Mutations in a minibinder against an ABM domain-containing protein

The target is an ABM domain-containing protein from Teratosphaeriaceae.

Target sequence: MAALMCTRPLRQFSIPPTPSIRSPSYRSIQIRPLLTTHKMSNQEVHIIAIIYPEPGKKADRLKELLKPMCKDVHSKEDYTLSYIMTEQLDSENPDIVMIETYKDKDAATRHTKEPHFKELFGTFEKEGLMRQPPYLAQTTSKAGFERDRKFFS

Starting minibinder: DEGSLRVRIRIDGEDIRLDILAPSPLADEGERELVHLARMNPGAAILRMYVRSIARRFYPELADGEIEVESHEDDGVTEVTATIRPPRQ

Backbone model:
């Protein structure tokens, strides 16, 4: 009975999945420190962070969370010299650009380890509020002026 | 382990080591992003977000996996590890 239906060949319809030849890729990268040993002990560090909200209600939620965060930074981080949430102009789904200045690089690093920082970005991830991770740039001043218009270089 | 993406950043003074275990070689773009991130001494929350993004772009089977993050600091050396595994191991 079973033999007449070509059961063995057709029963090979349960052909085992083609074995996938997967080898884990393992890389260990020493990130070179010699691209200038920045003597950053007493230089202010600026951060440009671009936050990419999901559109609609999620963008609204993300912005509502950032307002108390700005307040926490102002009250709890005496090492943070400025911390400004800005919103892209003329966009249907505006990105948020954080413009931040810290006393030095250690301060900029400390900011990312604060409980209020961890809670904020934990919430961003848990609620899926961003369409991609933030763009982050750590910078130091090279030339220009600020609101006092005193030129430096 | 099998099929996982794991990213570890170890910082010891100016020595920064980035370790990447992935189901297949990570695209150059993703590696460049992680190198850039590592220079900034990221905390666990930021590393978690980057690992999710890399999984979504380069390892679709991991896109919705749970991410475990571990942080260790001992004697001035910091180490942050994020691991994402396939759902329903």
């Amino acid at each position: 009975m079973a033999a007449l239906m070509c059961t063995r060949p057709l029963r090979q319809f349960s052909i085992p999945p083609t074995p996938s030849i997967r080898s884990p890729s393992y890389r260990s990268i020493q990130i070179r420190p010699l691209l200038t040993t920045h003597k950053m002990s007493n230089q202010e560090v600026h951060i440009i962070a671009i936050i990419y909200p999901e559109p609609g209600k999620k963008a609204d939620r993300l912005k509502e969370l950032l307002k108390p965060m700005c307040k926490d930074v102002h009250s709890k981080e005496d090492y943070t010299l400025s911390y400004i949430m800005t919103e892209q102009l003329d966009s249907e789904n505006p990105d948020i650009v954080m413009i931040e200045t810290y006393k030095d690089k250690d301060a900029a690093t400390r900011h990312t380890k604060e409980p209020h920082f961890k809670e904020l970005f934990g919430t961003f991830e848990k609620e899926g509020l961003m369409r991609q991770p933030p763009y982050l740039a750590q910078t130091t001043s090279k030339a220009g002026f600020e609101r006092d218009r005193k030129f430096f270089s | 382990d099998e099929g996982s993406l794991r990213v570890r950043i170890r910082i010891d003074g100016e020595d920064i080591r980035l370790d990447i275990l992935a189901p297949s070689p990570l695209a150059d773009e993703g590696e460049r992003e992680l190198v850039h991130l590592a220079r900034m001494n990221p905390g666990a929350a930021i590393l978690r977000m980057y690992v999710r993004s890399i999984a979504r772009r380069f390892y679709p089977e991991l896109a919705d996996g749970e991410i475990e993050v571990e942080s260790h600091e001992d004697d001035g050396v910091t180490e942050v590890t994020a691991t994402i595994r396939p759902p329903r191991q």

All structures and effects on binding described here are computed, and are best read as plausible estimates rather than measurements.

Step 1 applies D19P to the starting sequence, which is the working design until a variant improves on it. D19, in the binder's second strand, hydrogen bonds to target S28. Predicted binding after D19P is worse than that of the working design, and the mutation is dropped. P19 has no stable contact and the binder adopts a different pose. Proline lacks a backbone NH and fits poorly in strands, so it probably disturbs the pairing of this strand with the target.

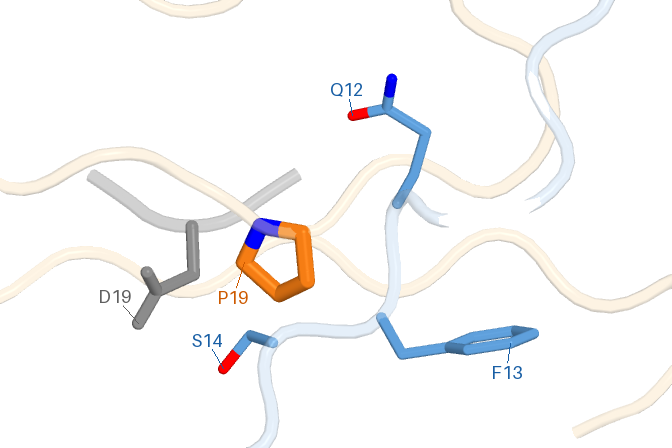
D19P near target Q12, F13 and S14, with the old binder overlaid on the new pose (old side chain gray, new one orange, target residues blue). Throughout, dashed lines are the polar contacts of just the one model drawn; some don't hold up in repeat predictions, and the text doesn't count them.

Step 2 combines R17P, M40L, A45R and R48G. R17, in the second strand, hydrogen bonds to target S28 and Q30, and M40, in the first helix, lies against target L136 and Q138. In the second helix, A45 meets target F121 and R48 meets target E125. If these mutations go ahead, the working design is expected to remain by far the better binder, so none is kept. The variant cannot be placed reliably on the target. A strand proline and a helical glycine could each destabilize the binder, but their effects cannot be separated from the rest.

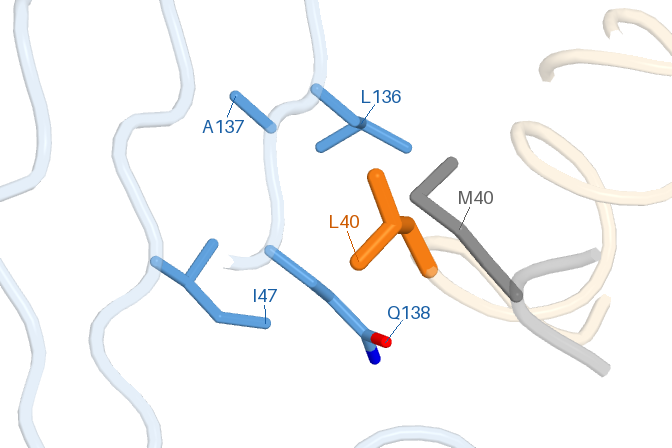
M40L near target I47, L136, A137 and Q138, with the variant overlaid on the earlier design's pose.

Step 3 is S71E, at a third-strand position with no lasting target contact. The S71E variant is predicted to bind more avidly than the working design, and replaces it. E71 forms a salt bridge with target K118. The longer, negatively charged side chain apparently reaches a lysine-bearing helix that serine leaves unused.

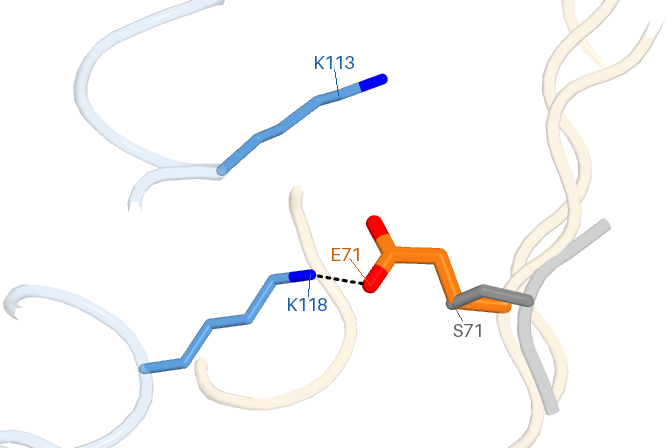
S71E with target K113 and K118.

Step 4 is E31Q in the first helix, where E31 forms a salt bridge with target R27 and rests against target I29. Modelled binding after E31Q is on par with that of the working design, which stays unchanged. Q31 hydrogen bonds to R27 and still meets I29, while binder L26 gains a backbone hydrogen bond to R27. These neutral interactions may make up for the lost charge pair.

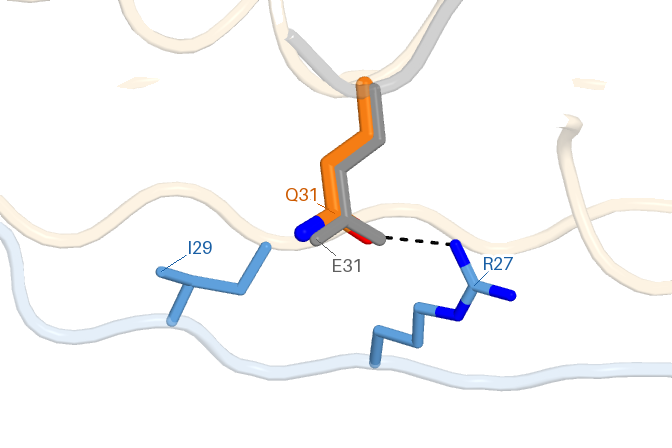
E31Q with target R27 and I29.

Step 5 is L21W in the second strand, where leucine touches target P24 and Y26. With L21W, the working design is predicted to be matched as a binder, and the mutation is not adopted here. W21 lies against Y26 but no longer P24, so the larger ring seems to bring no net gain.

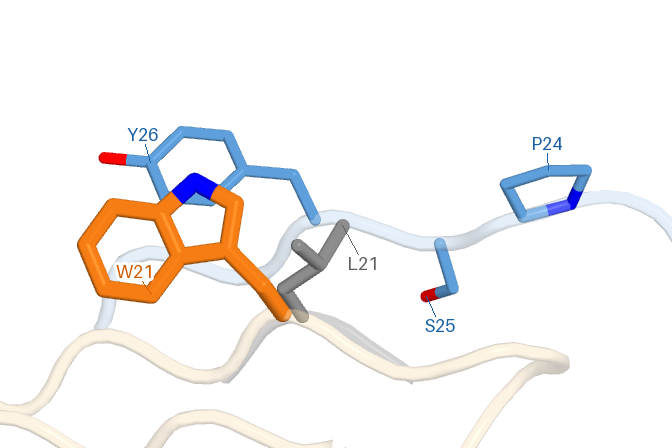
L21W with target P24, S25 and Y26.

Step 6, L21M, replaces the same leucine beside target P24 and Y26. The variant is expected to bind about as well as the working design, and leucine stays. M21 retains only the Y26 contact, which a flexible nonpolar chain can evidently supply too. Elsewhere, binder E73 gains a salt bridge with target K113.

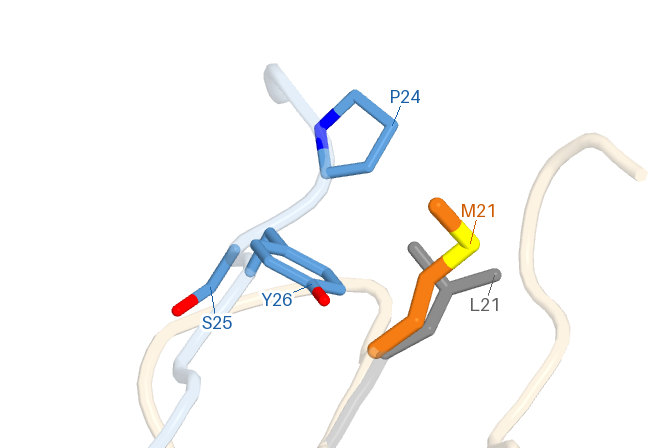
L21M with target P24, S25 and Y26.

Step 7 combines R17L, A22I, P23N and Y50W. R17 hydrogen bonds to target S28 and Q30, A22 pairs backbone to backbone with target S25, and loop residue P23 grazes target S23 to S25. Y50, in the second helix, lies on target P133 and hydrogen bonds to the backbone of target P134. Computed binding after these mutations is worse than that of the working design, and they are discarded. I22 keeps the backbone pairing and N23 meets target P24, while contacts in the adjoining binder loop shift. L17 only brushes the target strand, and W50 keeps P133 but loses the bond to P134. The missing hydrogen bonds at 17 and 50 are plausible causes, though neither is tested alone.

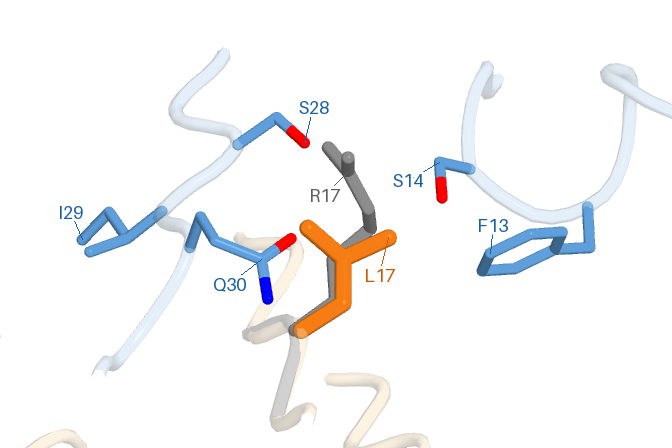
R17L with target F13, S14, S28, I29 and Q30, with the old binder overlaid on the new pose.

Step 8 combines D15R, I16V, E31Y and M40D. In the second strand, D15 grazes target Q30, while I16 makes backbone hydrogen bonds with target Q30 and I31 and leans on I31. E31 contacts target R27 and I29, and M40 covers target L136 and Q138. If this set goes ahead, the working design is expected to be the better binder, so it is retained. R15 remains peripheral, V16 holds I31 but loses the Q30 bond, Y31 trades the salt bridge for packing, and D40 scarcely reaches its neighbors. Binder R17 also loses its bond to Q30, and binder N41 leaves target T109. The weakened strand contacts and a short, charged residue beside nonpolar L136 may both contribute.

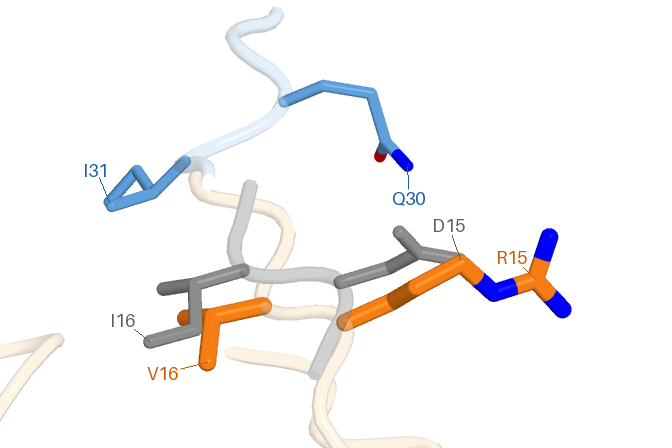
I16V and D15R with target Q30 and I31.

Step 9 is L21E, again at the leucine touching target P24 and Y26. The L21E variant is predicted to bind about as well as the working design, and is not kept. E21 still lies against Y26, and binder N41 gains a hydrogen bond to target K113. Since aromatic, flexible and charged replacements all perform similarly, position 21 appears to need little more than a side chain long enough to meet Y26.

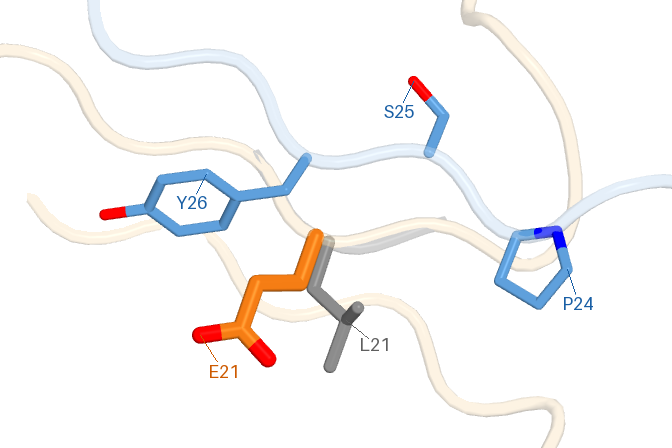
L21E with target P24, S25 and Y26.

Step 10 combines L21W, S24E, A45T and E70D. L21 touches target P24 and Y26, loop residue S24 grazes target S25, A45 now only skims target F121, and third-strand E70 has no persistent contact. Predicted binding after these mutations is better than that of the working design, and all four are carried forward. W21 meets Y26, E24 brushes target I21, S23 and S25, T45 settles against F121, and D70 stays free of the target. Fuller packing by threonine could help, as could an acid near target R22. L21W alone makes little difference, but the gain cannot be assigned to any one mutation.

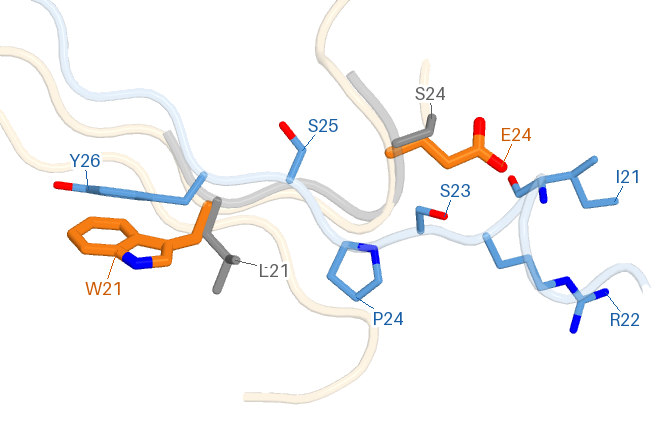
L21W and S24E with target I21, R22, S23, P24, S25 and Y26.

Step 11 combines R17M, E24P, M49W and E71D. R17 hydrogen bonds to target S28 and Q30, and E24 brushes the target near S23. M49, in the second helix, sits against target F121 and P134, and E71 now pairs with target K113. With this set, the working design is predicted to be much the better binder, and the mutations are dropped. M17 touches Q30 without hydrogen bonding, binder I16 loses its backbone bond to Q30, and the shorter D71 loses the salt bridge. P24 meets target R22, and W49 extends its contacts to target M130 and P133. The added packing seemingly fails to offset the polar losses, although tryptophan may itself fit poorly.

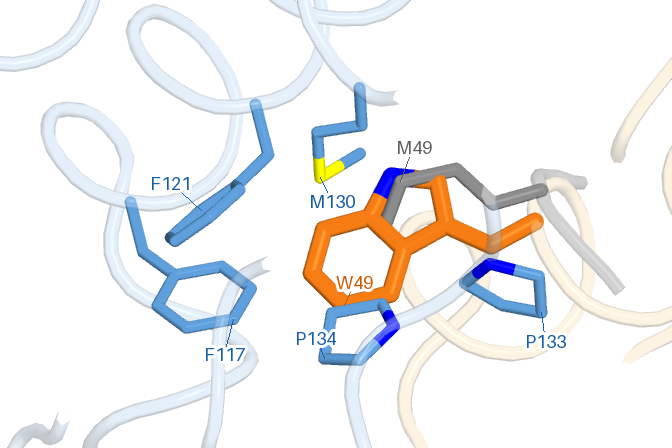
M49W with target F117, F121, M130, P133 and P134.

Step 12 is H36R in the first helix, where histidine hydrogen bonds to the backbone of target L136. The H36R variant is predicted to bind more avidly than the working design, and takes its place. R36 keeps that bond and also lies against and hydrogen bonds to target Y135. Binder I46 gains contact with L136, and binder R52 forms a salt bridge with target E125. Arginine's length and multiple donors probably let it engage both the backbone and the tyrosine.

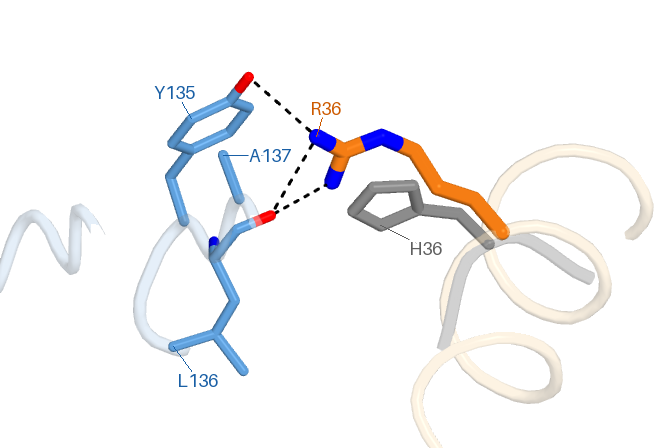
H36R with target Y135, L136 and A137.

Step 13 is D74A, at a third-strand residue with no stable target contact. Modelled binding after D74A is on par with that of the working design, so D74 stays. A74 is likewise away from the interface, which probably explains the indifference, although neighboring E73 gains a salt bridge with target K113.

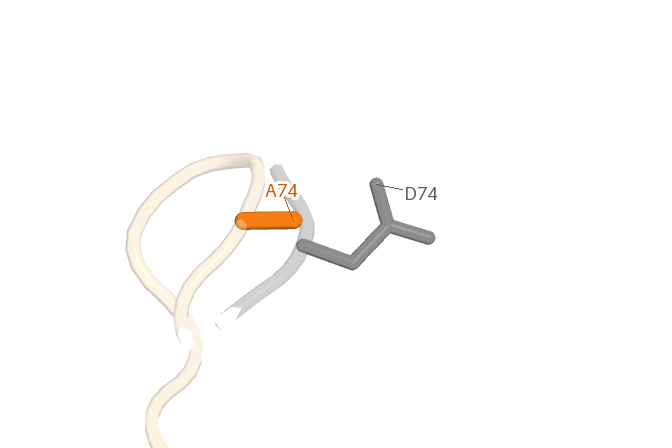
D74A, with no target residue close enough to be drawn.

Step 14 combines R36H, N41P, V69A and R88P. R36 engages target Y135 and L136, and loop residue N41 rests on target T109. Neither third-strand V69 nor R88, near the C terminus, has a lasting contact. If these go ahead, the working design is expected to remain the better binder, and none is adopted. H36 keeps only the L136 bond, P41 leaves T109, and A69 and P88 remain off the target. Binder R39 loses target L34 and K105 and binder T45 loses target F117, while M40, I46 and M49 pick up other contacts. Losing Y135 is a likely contributor given step 12, but the other mutations may add to the cost.

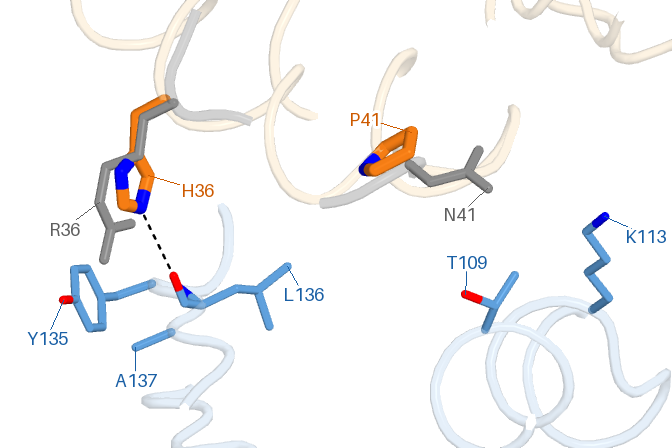
R36H and N41P with target T109, K113, Y135, L136 and A137.

Step 15 is P25L, at a loop proline that touches target S25. The P25L variant is expected to bind about as well as the working design, and is not retained. L25 lies against target R27 instead, and binder E61 gains a salt bridge with target R22. The loop seems to exchange one modest contact for another.

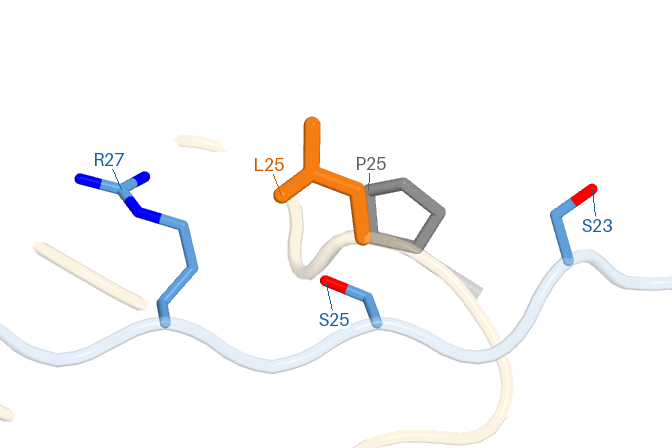
P25L with target S23, S25 and R27.

Step 16 is D19E, where aspartate now hydrogen bonds to target Y26 and S28 and also lies against Y26. Computed binding after D19E is level with that of the working design, which keeps D19. E19 retains its Y26 interactions and touches S28 without a hydrogen bond, while binder R17 adds packing against target Q30. Unlike proline, glutamate presumably leaves the strand pairing intact.

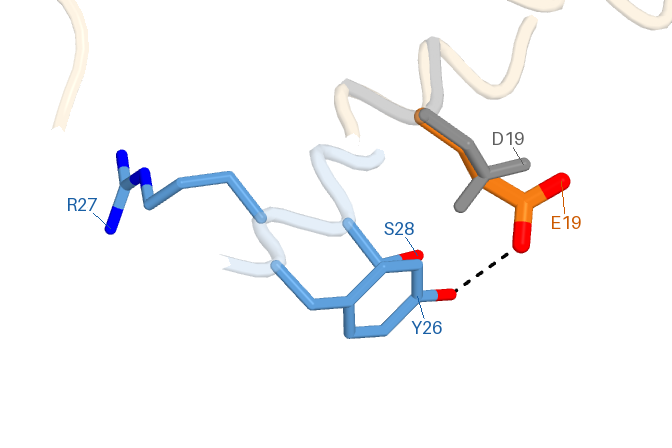
D19E with target Y26, R27 and S28.

Step 17 is E31P, replacing the glutamate that pairs with target R27 and touches target I29. With E31P, the working design is predicted to be matched as a binder, and it remains unchanged. P31 rests against R27, with no salt bridge or I29 contact. The contacts do not explain why a helical proline is tolerated, but together with E31Q the result suggests that this salt bridge is dispensable.

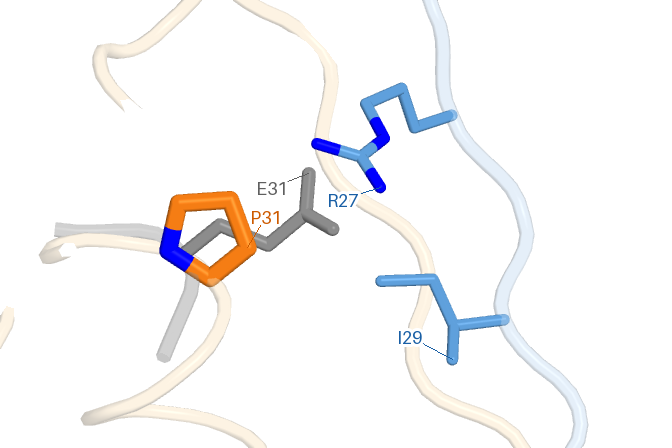
E31P with target R27 and I29.

The best design overall is the one from step 12, carrying L21W, S24E, H36R, A45T, E70D and S71E. It is predicted to bind far better than the starting sequence, with a confidently modelled interface.

Final minibinder: DEGSLRVRIRIDGEDIRLDIWAPEPLADEGERELVRLARMNPGATILRMYVRSIARRFYPELADGEIEVDEHEDDGVTEVTATIRPPRQ

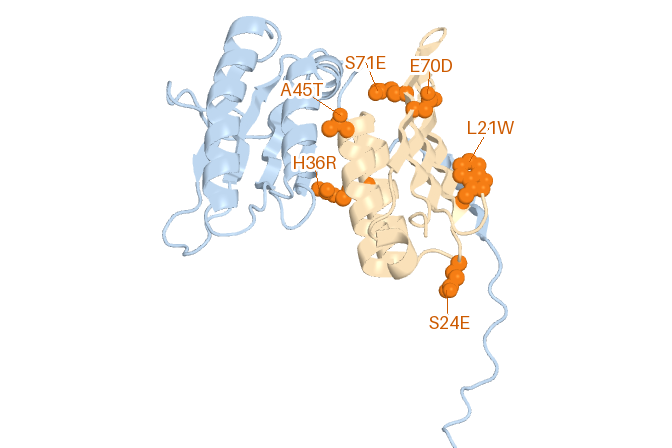
The whole final complex, with the target pale blue, the binder pale orange and side chains that differ from the start as orange spheres.

The predictions favor a binder whose residues 16 to 22 pair backbone to backbone with target S25 to I31. Along this strand they favor nonpolar I16 and L18 against target I31 and I29, and hydrogen-bonding side chains at 17 and 19, with either acid acceptable at 19. The helices supply nonpolar packing through V35 at target I31, M40 and I46 at target L136, and T45 and M49 at target F121. Y50 covers target P133 and bonds to the P134 backbone. These packing roles rest on the modelled contacts rather than on single mutations.

The clearest predicted gains come from long, charged side chains: arginine at 36 for target Y135 and the L136 backbone, and glutamate at 71 for target K113 or K118. In the final model, E24 also pairs with target R22, and R48 and R52 with target E125. Positions 21, 25, 31 and 74 tolerate the single mutations tried. The predictions argue against proline within the pairing strand and, less firmly because the evidence comes from combined mutations, against replacing R17, placing aspartate at 40 or 71, or enlarging 49 or 50 to tryptophan.